# Side-chain swaps in a nanobody directed at a DUF427 protein

The target is a DUF427 domain-containing protein from Paracoccaceae.

Target sequence: MTDASDHTGLDLTIRPAEGKWVAYTGGAIYAETSAAIELVAGDLPPVIFFPRADVAMAFFDRSSKATHAPGMGEATHFSIDAKSKVLDSAALSYEAPEAGAEAIRDYVTFNTDVVTVEKH

Starting nanobody sequence: QVQLVESGGGLVQAGGSLRLSCAVSGRGASRYDMGWFRQAPGKEREFVATISLRLGETLYADSVKGRFTISRDTAKNMVFLQMNSLKIEDTALYYCAVGRPRYFVGPWDEEDVDYWGQGTQVTVSS

The predicted pose of the binder on its target:
């Protein structure tokens, strides 16, 4: 038997997120959209992805951090240059996703530990 | 409340491989990010690797990157560390650790850990 399936994650579903979504911190809005996509893993709260066109990318810098998620691919990480400080590890995007995650190519999701993501 | 039990440690020659396992049990055991630390004799305990719950993202300490692989089995609430190309400096007591899930994976400090295992000894000989 091969050892190729030694590691398992939660089942992932990618689907349109209903409603209007906003990502903000420190009094600044970094994304606002009615066309969000949600990634659902089991019964965990959804991960909300914003279309890149609806994200204030001018405040984002690519970081050297590179992570990998099975089924998604390599994540590009961003810091956000906020007025009073740089928010490290504040957002990520899958810019070359694996086939099962093509729907979220170039979308941006935010680290909710440092950025508030709300449905309005 | 949460218990962590490591296994798979032992004596191995340099260049060899070992696979560590950690079984996580108790209330809410399936709801954690998981990771590994190690402590060599006379040194501070150091971060080795972590795998996130939400996206399964992995991150490794530079000293083990390319040689070690972390993985998890969600159905069995287990986390694994595959250690290849072992070096004498990998000799340490290896601790399984769990922490509350973060949206993005990042390096862990000890204060990020909610529960520790007892540790399993890995000894690499020349």

All structures and outcomes described here are computed predictions, and none has been measured.

## 1. Serine in place of Arg54, aspartate in place of Glu57

The first round makes two swaps in the binder's CDR2 loop. Arg54 lies against target Leu44, Pro45 and Val47 and hydrogen-bonds to the Pro45 backbone, while Glu57 touches and hydrogen-bonds to target Thr67.

The binder bearing both swaps is predicted to engage the target far less tightly than the starting design, which remains the current lead. No reliable bound structure emerges. Both shorter side chains may fall short of their partners, but their effects cannot be separated.

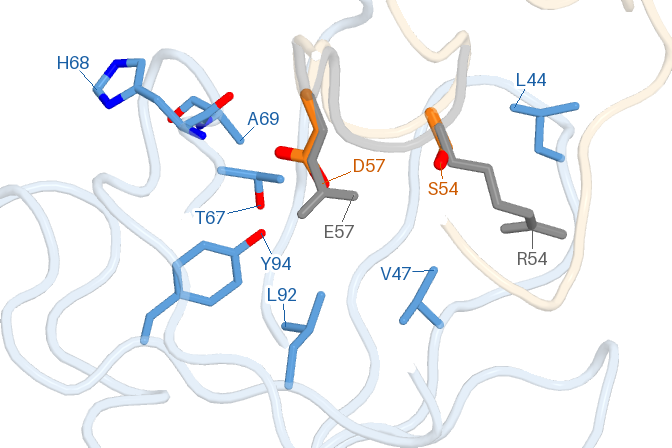
Ser54 and Asp57 (orange) overlaid on the earlier pose, with the old side chains in gray and target residues including Leu44, Val47 and Thr67 in blue. Each close-up shows one of several predicted models, with close polar atoms joined by dashes; a bond that most other predictions lack is treated as absent in the text.

## 2. Threonine in place of Leu55

Binder Leu55, also in CDR2, rests against target Leu39. Threonine here weakens predicted binding, and the variant's placement is uncertain. With nothing else changed, the smaller, more polar residue probably gives up hydrophobic contact without compensation.

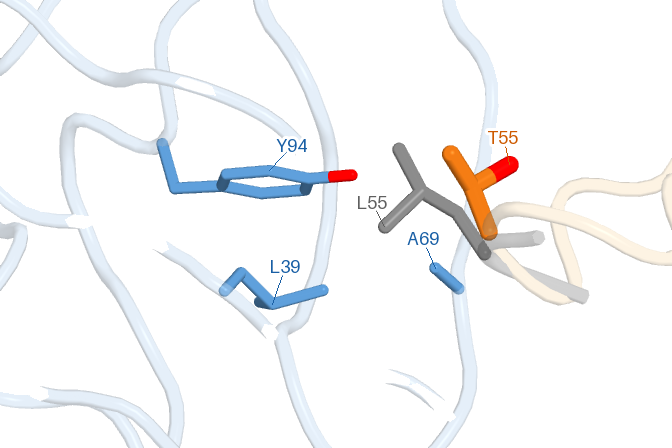
Threonine in place of Leu55, overlaid on the earlier pose with target Leu39, Ala69 and Tyr94.

## 3. Histidine in place of Arg31

In CDR1, Arg31 forms a salt bridge with target Asp43. Predicted binding with histidine worsens, and the complex cannot be modelled with confidence. Histidine is shorter and mostly uncharged at neutral pH, so it is probably a poorer partner for the carboxylate.

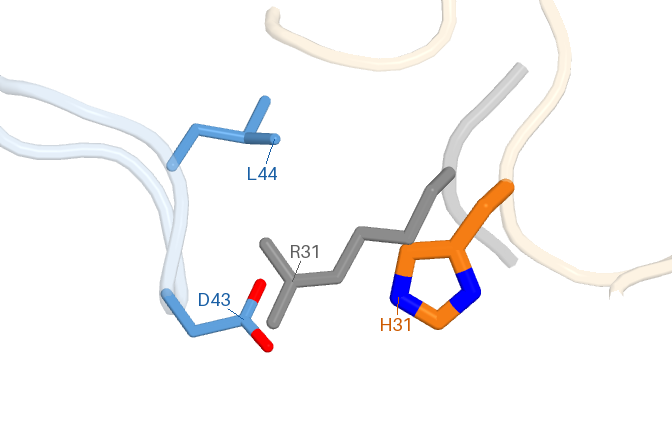
Histidine in place of Arg31, with target Asp43 and Leu44.

## 4. Tyrosine in place of Leu53

Leu53 of CDR2 sits against target Leu10 and Leu44. Tyrosine pushes computed binding downward and leaves no dependable pose. A large ring with a polar tip may fit these two leucines less well than an aliphatic side chain does.

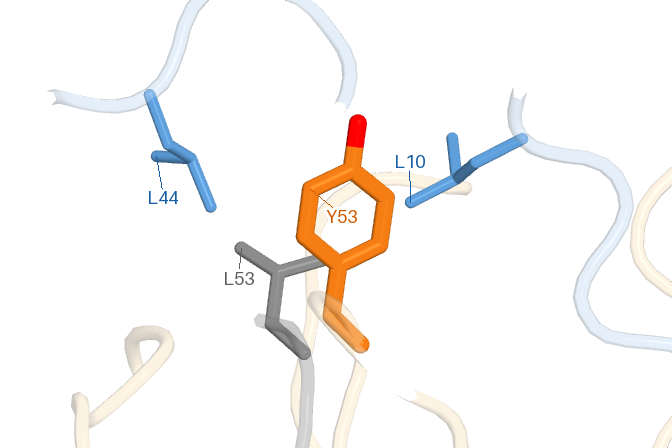
Tyrosine in place of Leu53, with target Leu10 and Leu44.

## 5. Tyrosine in place of Glu57

This round changes only binder Glu57, the hydrogen-bond partner of target Thr67. The tyrosine variant is expected to associate far less readily than the current lead. Its contacts cannot be assigned, but the rigid ring plausibly fails to reproduce the bond made by a flexible carboxylate.

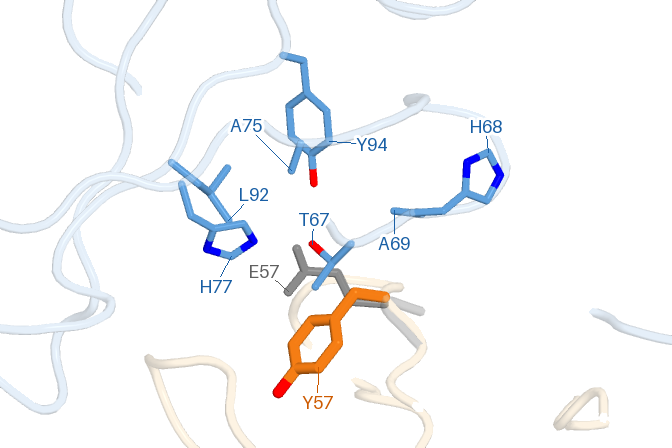
Tyrosine in place of Glu57, overlaid on the earlier pose near target Thr67, His68 and Ala69.

## 6. Threonine in place of Tyr103

In CDR3, Tyr103 contacts target Val47, Asn111 and Thr112. Swapped into the current lead, threonine boosts predicted binding and is carried forward.

The new residue hydrogen-bonds to target Thr112. A compact hydroxyl-bearing side chain may suit this partly polar site better than a bulky ring.

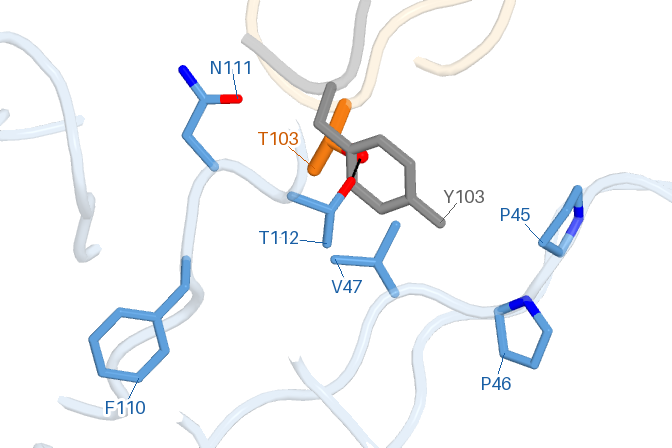
Threonine in place of Tyr103, with target Val47, Phe110, Asn111 and Thr112.

## 7. Tyrosine in place of Gly56

Gly56 of CDR2 only grazes target Thr8, Gly9, His68 and Pro70. The binder bearing tyrosine is modelled as engaging the target less tightly than the current lead does.

The ring reaches target His7 and Leu10, while binder Thr74 loses its hydrogen bond to the backbone of target Thr8. Accommodating so large a group may disturb the target's N-terminal segment more than the added contact repays.

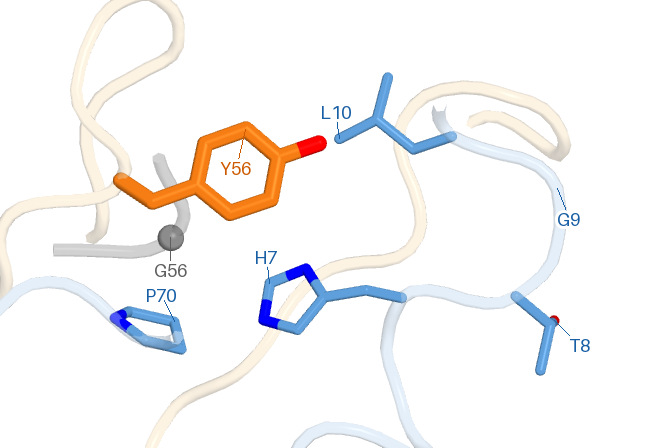
Tyrosine in place of Gly56, with target His7, Thr8, Leu10 and Pro70.

## 8. Histidine in place of Glu57

In the current lead, Glu57 hydrogen-bonds to target Thr67 and leans on target Ala69. Histidine greatly weakens predicted binding, with no trustworthy pose. Taken with the tyrosine result, this suggests that the site depends on glutamate's particular reach, flexibility or charge.

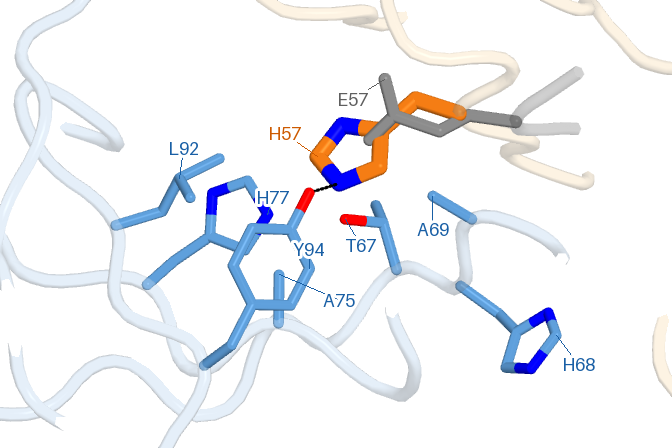
Histidine in place of Glu57, with target Thr67, His68 and Ala69.

## 9. Threonine in place of Arg54, phenylalanine in place of Leu55

Binder Arg54 lies along target Leu44 and Val47 and bonds to the Pro45 backbone. Binder Leu55 now nestles against target Leu12, Ala69 and Met72.

Computed binding with these swaps worsens sharply, and the bound arrangement is unresolved. As in the first round, losing arginine's long reach is a possible cause, although crowding by phenylalanine could also contribute.

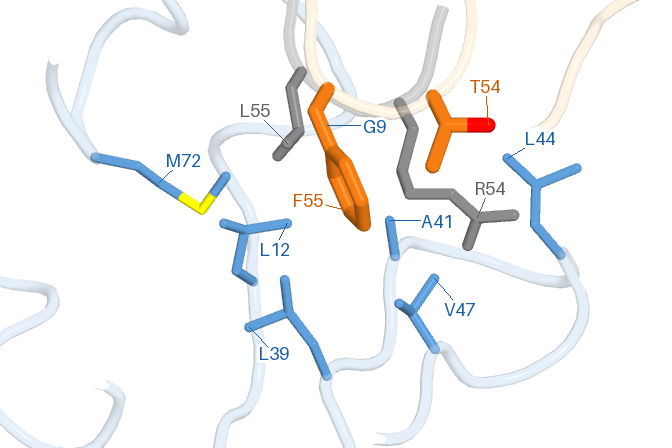
Threonine and phenylalanine in place of Arg54 and Leu55, with target Leu12, Leu39, Leu44, Val47 and Met72.

## 10. Methionine in place of Gly106

Gly106 of CDR3 has no lasting contact with the target. Methionine pushes predicted binding upward and joins the current lead.

It brushes target Lys65, Ser89 and Asn111. Elsewhere, binder Glu57 gains packing against target Thr67 and His68, and binder Leu59 against target Lys65, while binder Thr103 loses its hydrogen bond to target Thr112. Since methionine's own contacts are light, the benefit may come partly from restraining a flexible loop.

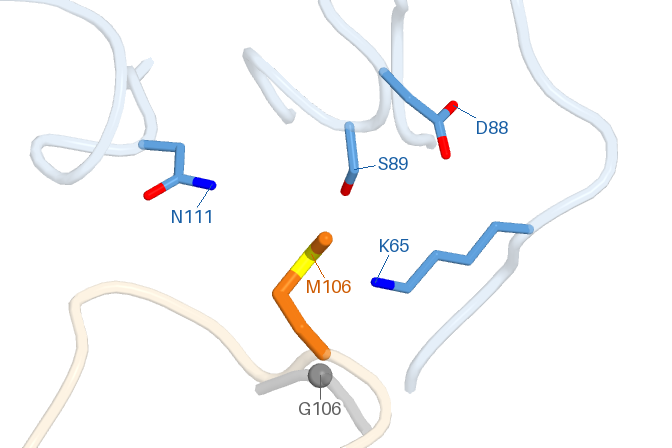
Methionine in place of Gly106, with target Lys65, Asp88, Ser89 and Asn111.

## 11. Asparagine in place of Ile51, serine in place of Arg102

Ile51 of CDR2 makes no consistent target contact, whereas Arg102 of CDR3 forms a salt bridge with target Asp113. The double variant is expected to associate far less readily than the current lead, and it cannot be placed reliably. The cause could be the missing charge pair, a fold unsettled by polar asparagine, or both.

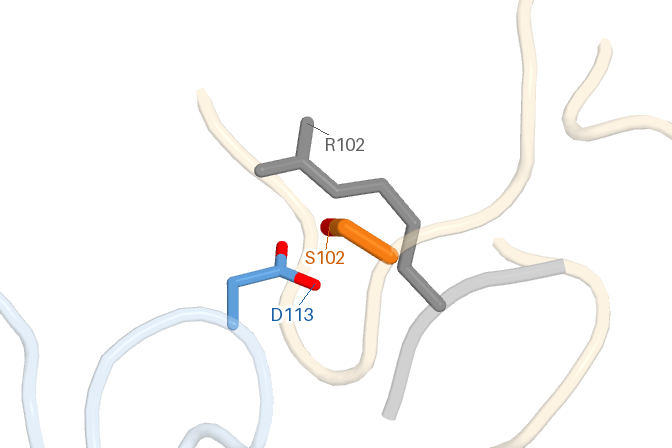
Serine in place of Arg102, with target Asp113.

## 12. Proline in place of Leu59

Leu59 of CDR2 rests on target Lys65. Introduced into the current lead, proline impairs modelled binding.

Proline keeps no stable target contact. Binder Arg54 gains contacts with target Pro45 and Pro46, but binder Leu55 trades target Leu12 and Ala69 for Val47, and binder Glu57 leaves target His68. Proline's constrained backbone probably shifts the neighbouring loop.

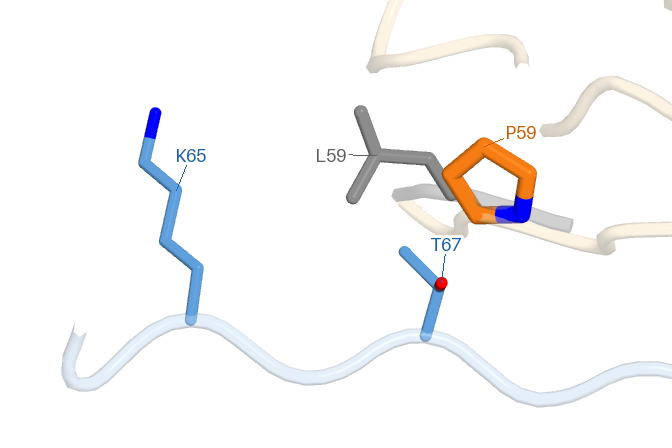
Proline in place of Leu59, with target Lys65 and Thr67.

## 13. Threonine in place of Leu55, alanine in place of Gly56

Binder Leu55 contacts target Leu12, Leu39, Ala69 and Met72, while binder Gly56 skims target Thr8, His68, Ala69 and Pro70. The binder bearing both swaps is predicted to engage the target more tightly than the current lead, and both are kept.

Thr55 touches the target only lightly, while Ala56 settles against target Thr8 and Pro70. Binder Arg54 gains a backbone-to-backbone hydrogen bond with target Leu10, and binder Thr103 bonds to the backbone of target Phe110. Hydrogen bonds from binder Thr74 to target Thr8 and from binder Val105 to target Lys65 disappear.

Threonine alone fares worse in round 2, so the pair may seat the loop cooperatively. CDR3 has also changed since then, however, so alanine cannot take sole credit.

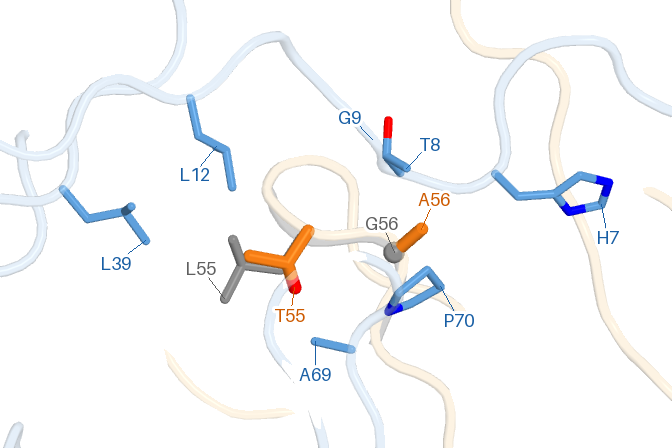
Threonine and alanine in place of Leu55 and Gly56, with target Thr8, Leu12, Leu39, Ala69 and Pro70.

## 14. Aspartate in place of Pro107

Pro107 of CDR3 makes only glancing contact with target Lys65. Aspartate greatly weakens predicted binding.

Despite the nearby lysine, it finds no steady partner. Binder Arg54 loses its backbone bond with target Leu10 and its packing against Ala41, and binder Ala56 leaves target Pro70. New contacts join binder Arg54, Thr55 and Thr58 to target Pro46, Leu39 and His68, respectively. The harm may therefore be indirect, arising from a shift in how the binder sits.

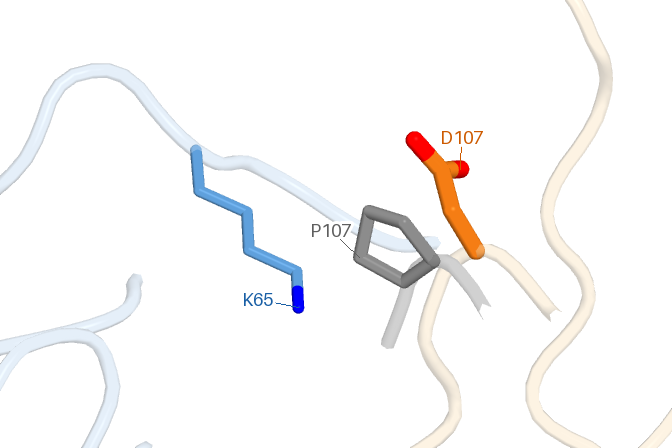
Aspartate in place of Pro107, with target Lys65.

## 15. Phenylalanine in place of Pro107

The same binder proline, at the fringe of target Lys65, now becomes phenylalanine. Predicted binding with this swap improves, and it is retained.

The ring likewise only grazes that lysine, so the contacts do not explain the gain. The position may simply prefer a nonpolar residue to an acidic one.

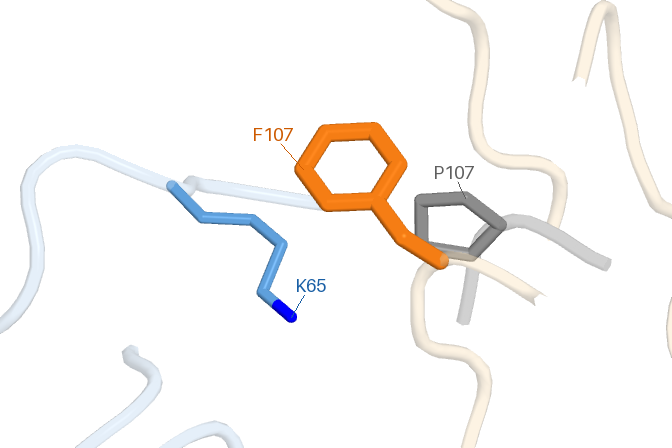
Phenylalanine in place of Pro107, with target Lys65.

## The resulting design and what the target favors

The best design is that of round 15, which carries Thr55, Ala56, Thr103, Met106 and Phe107. It is predicted to bind far better than the starting nanobody, with a confidently modelled interface.

Final sequence: QVQLVESGGGLVQAGGSLRLSCAVSGRGASRYDMGWFRQAPGKEREFVATISLRTAETLYADSVKGRFTISRDTAKNMVFLQMNSLKIEDTALYYCAVGRPRTFVMFWDEEDVDYWGQGTQVTVSS

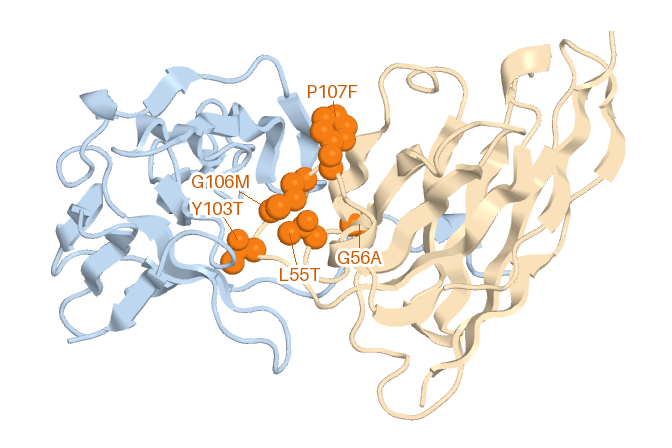
The whole final complex, with the target in pale blue, the binder in pale orange and the side chains that differ from the start as orange spheres.

In CDR2, the predictions favor aliphatic Leu53 against target Leu10 and Leu44, Glu57 bonded to target Thr67, and Leu59 against target Lys65. Compact threonine and alanine are favored as a pair at binder positions 55 and 56. Binder Arg54 appears valuable for its packing and hydrogen bonds, although it is never swapped alone. Binder Arg31, Arg102 and Arg19 pair with target Asp43, Asp113 and Asp3, respectively, with only Arg31 tested in isolation.

In CDR3, they favor a small polar residue at 103, methionine at 106 beside target Ser89 and Asn111, and phenylalanine at 107. Binder Phe104, never varied, sits in a broad patch that includes target Ala91, Leu92 and Phe110.

The predictions disfavor tyrosine at binder positions 53 and 56, rings at 57, proline at 59, aspartate at 107 and swaps that remove the arginines of the binding loops.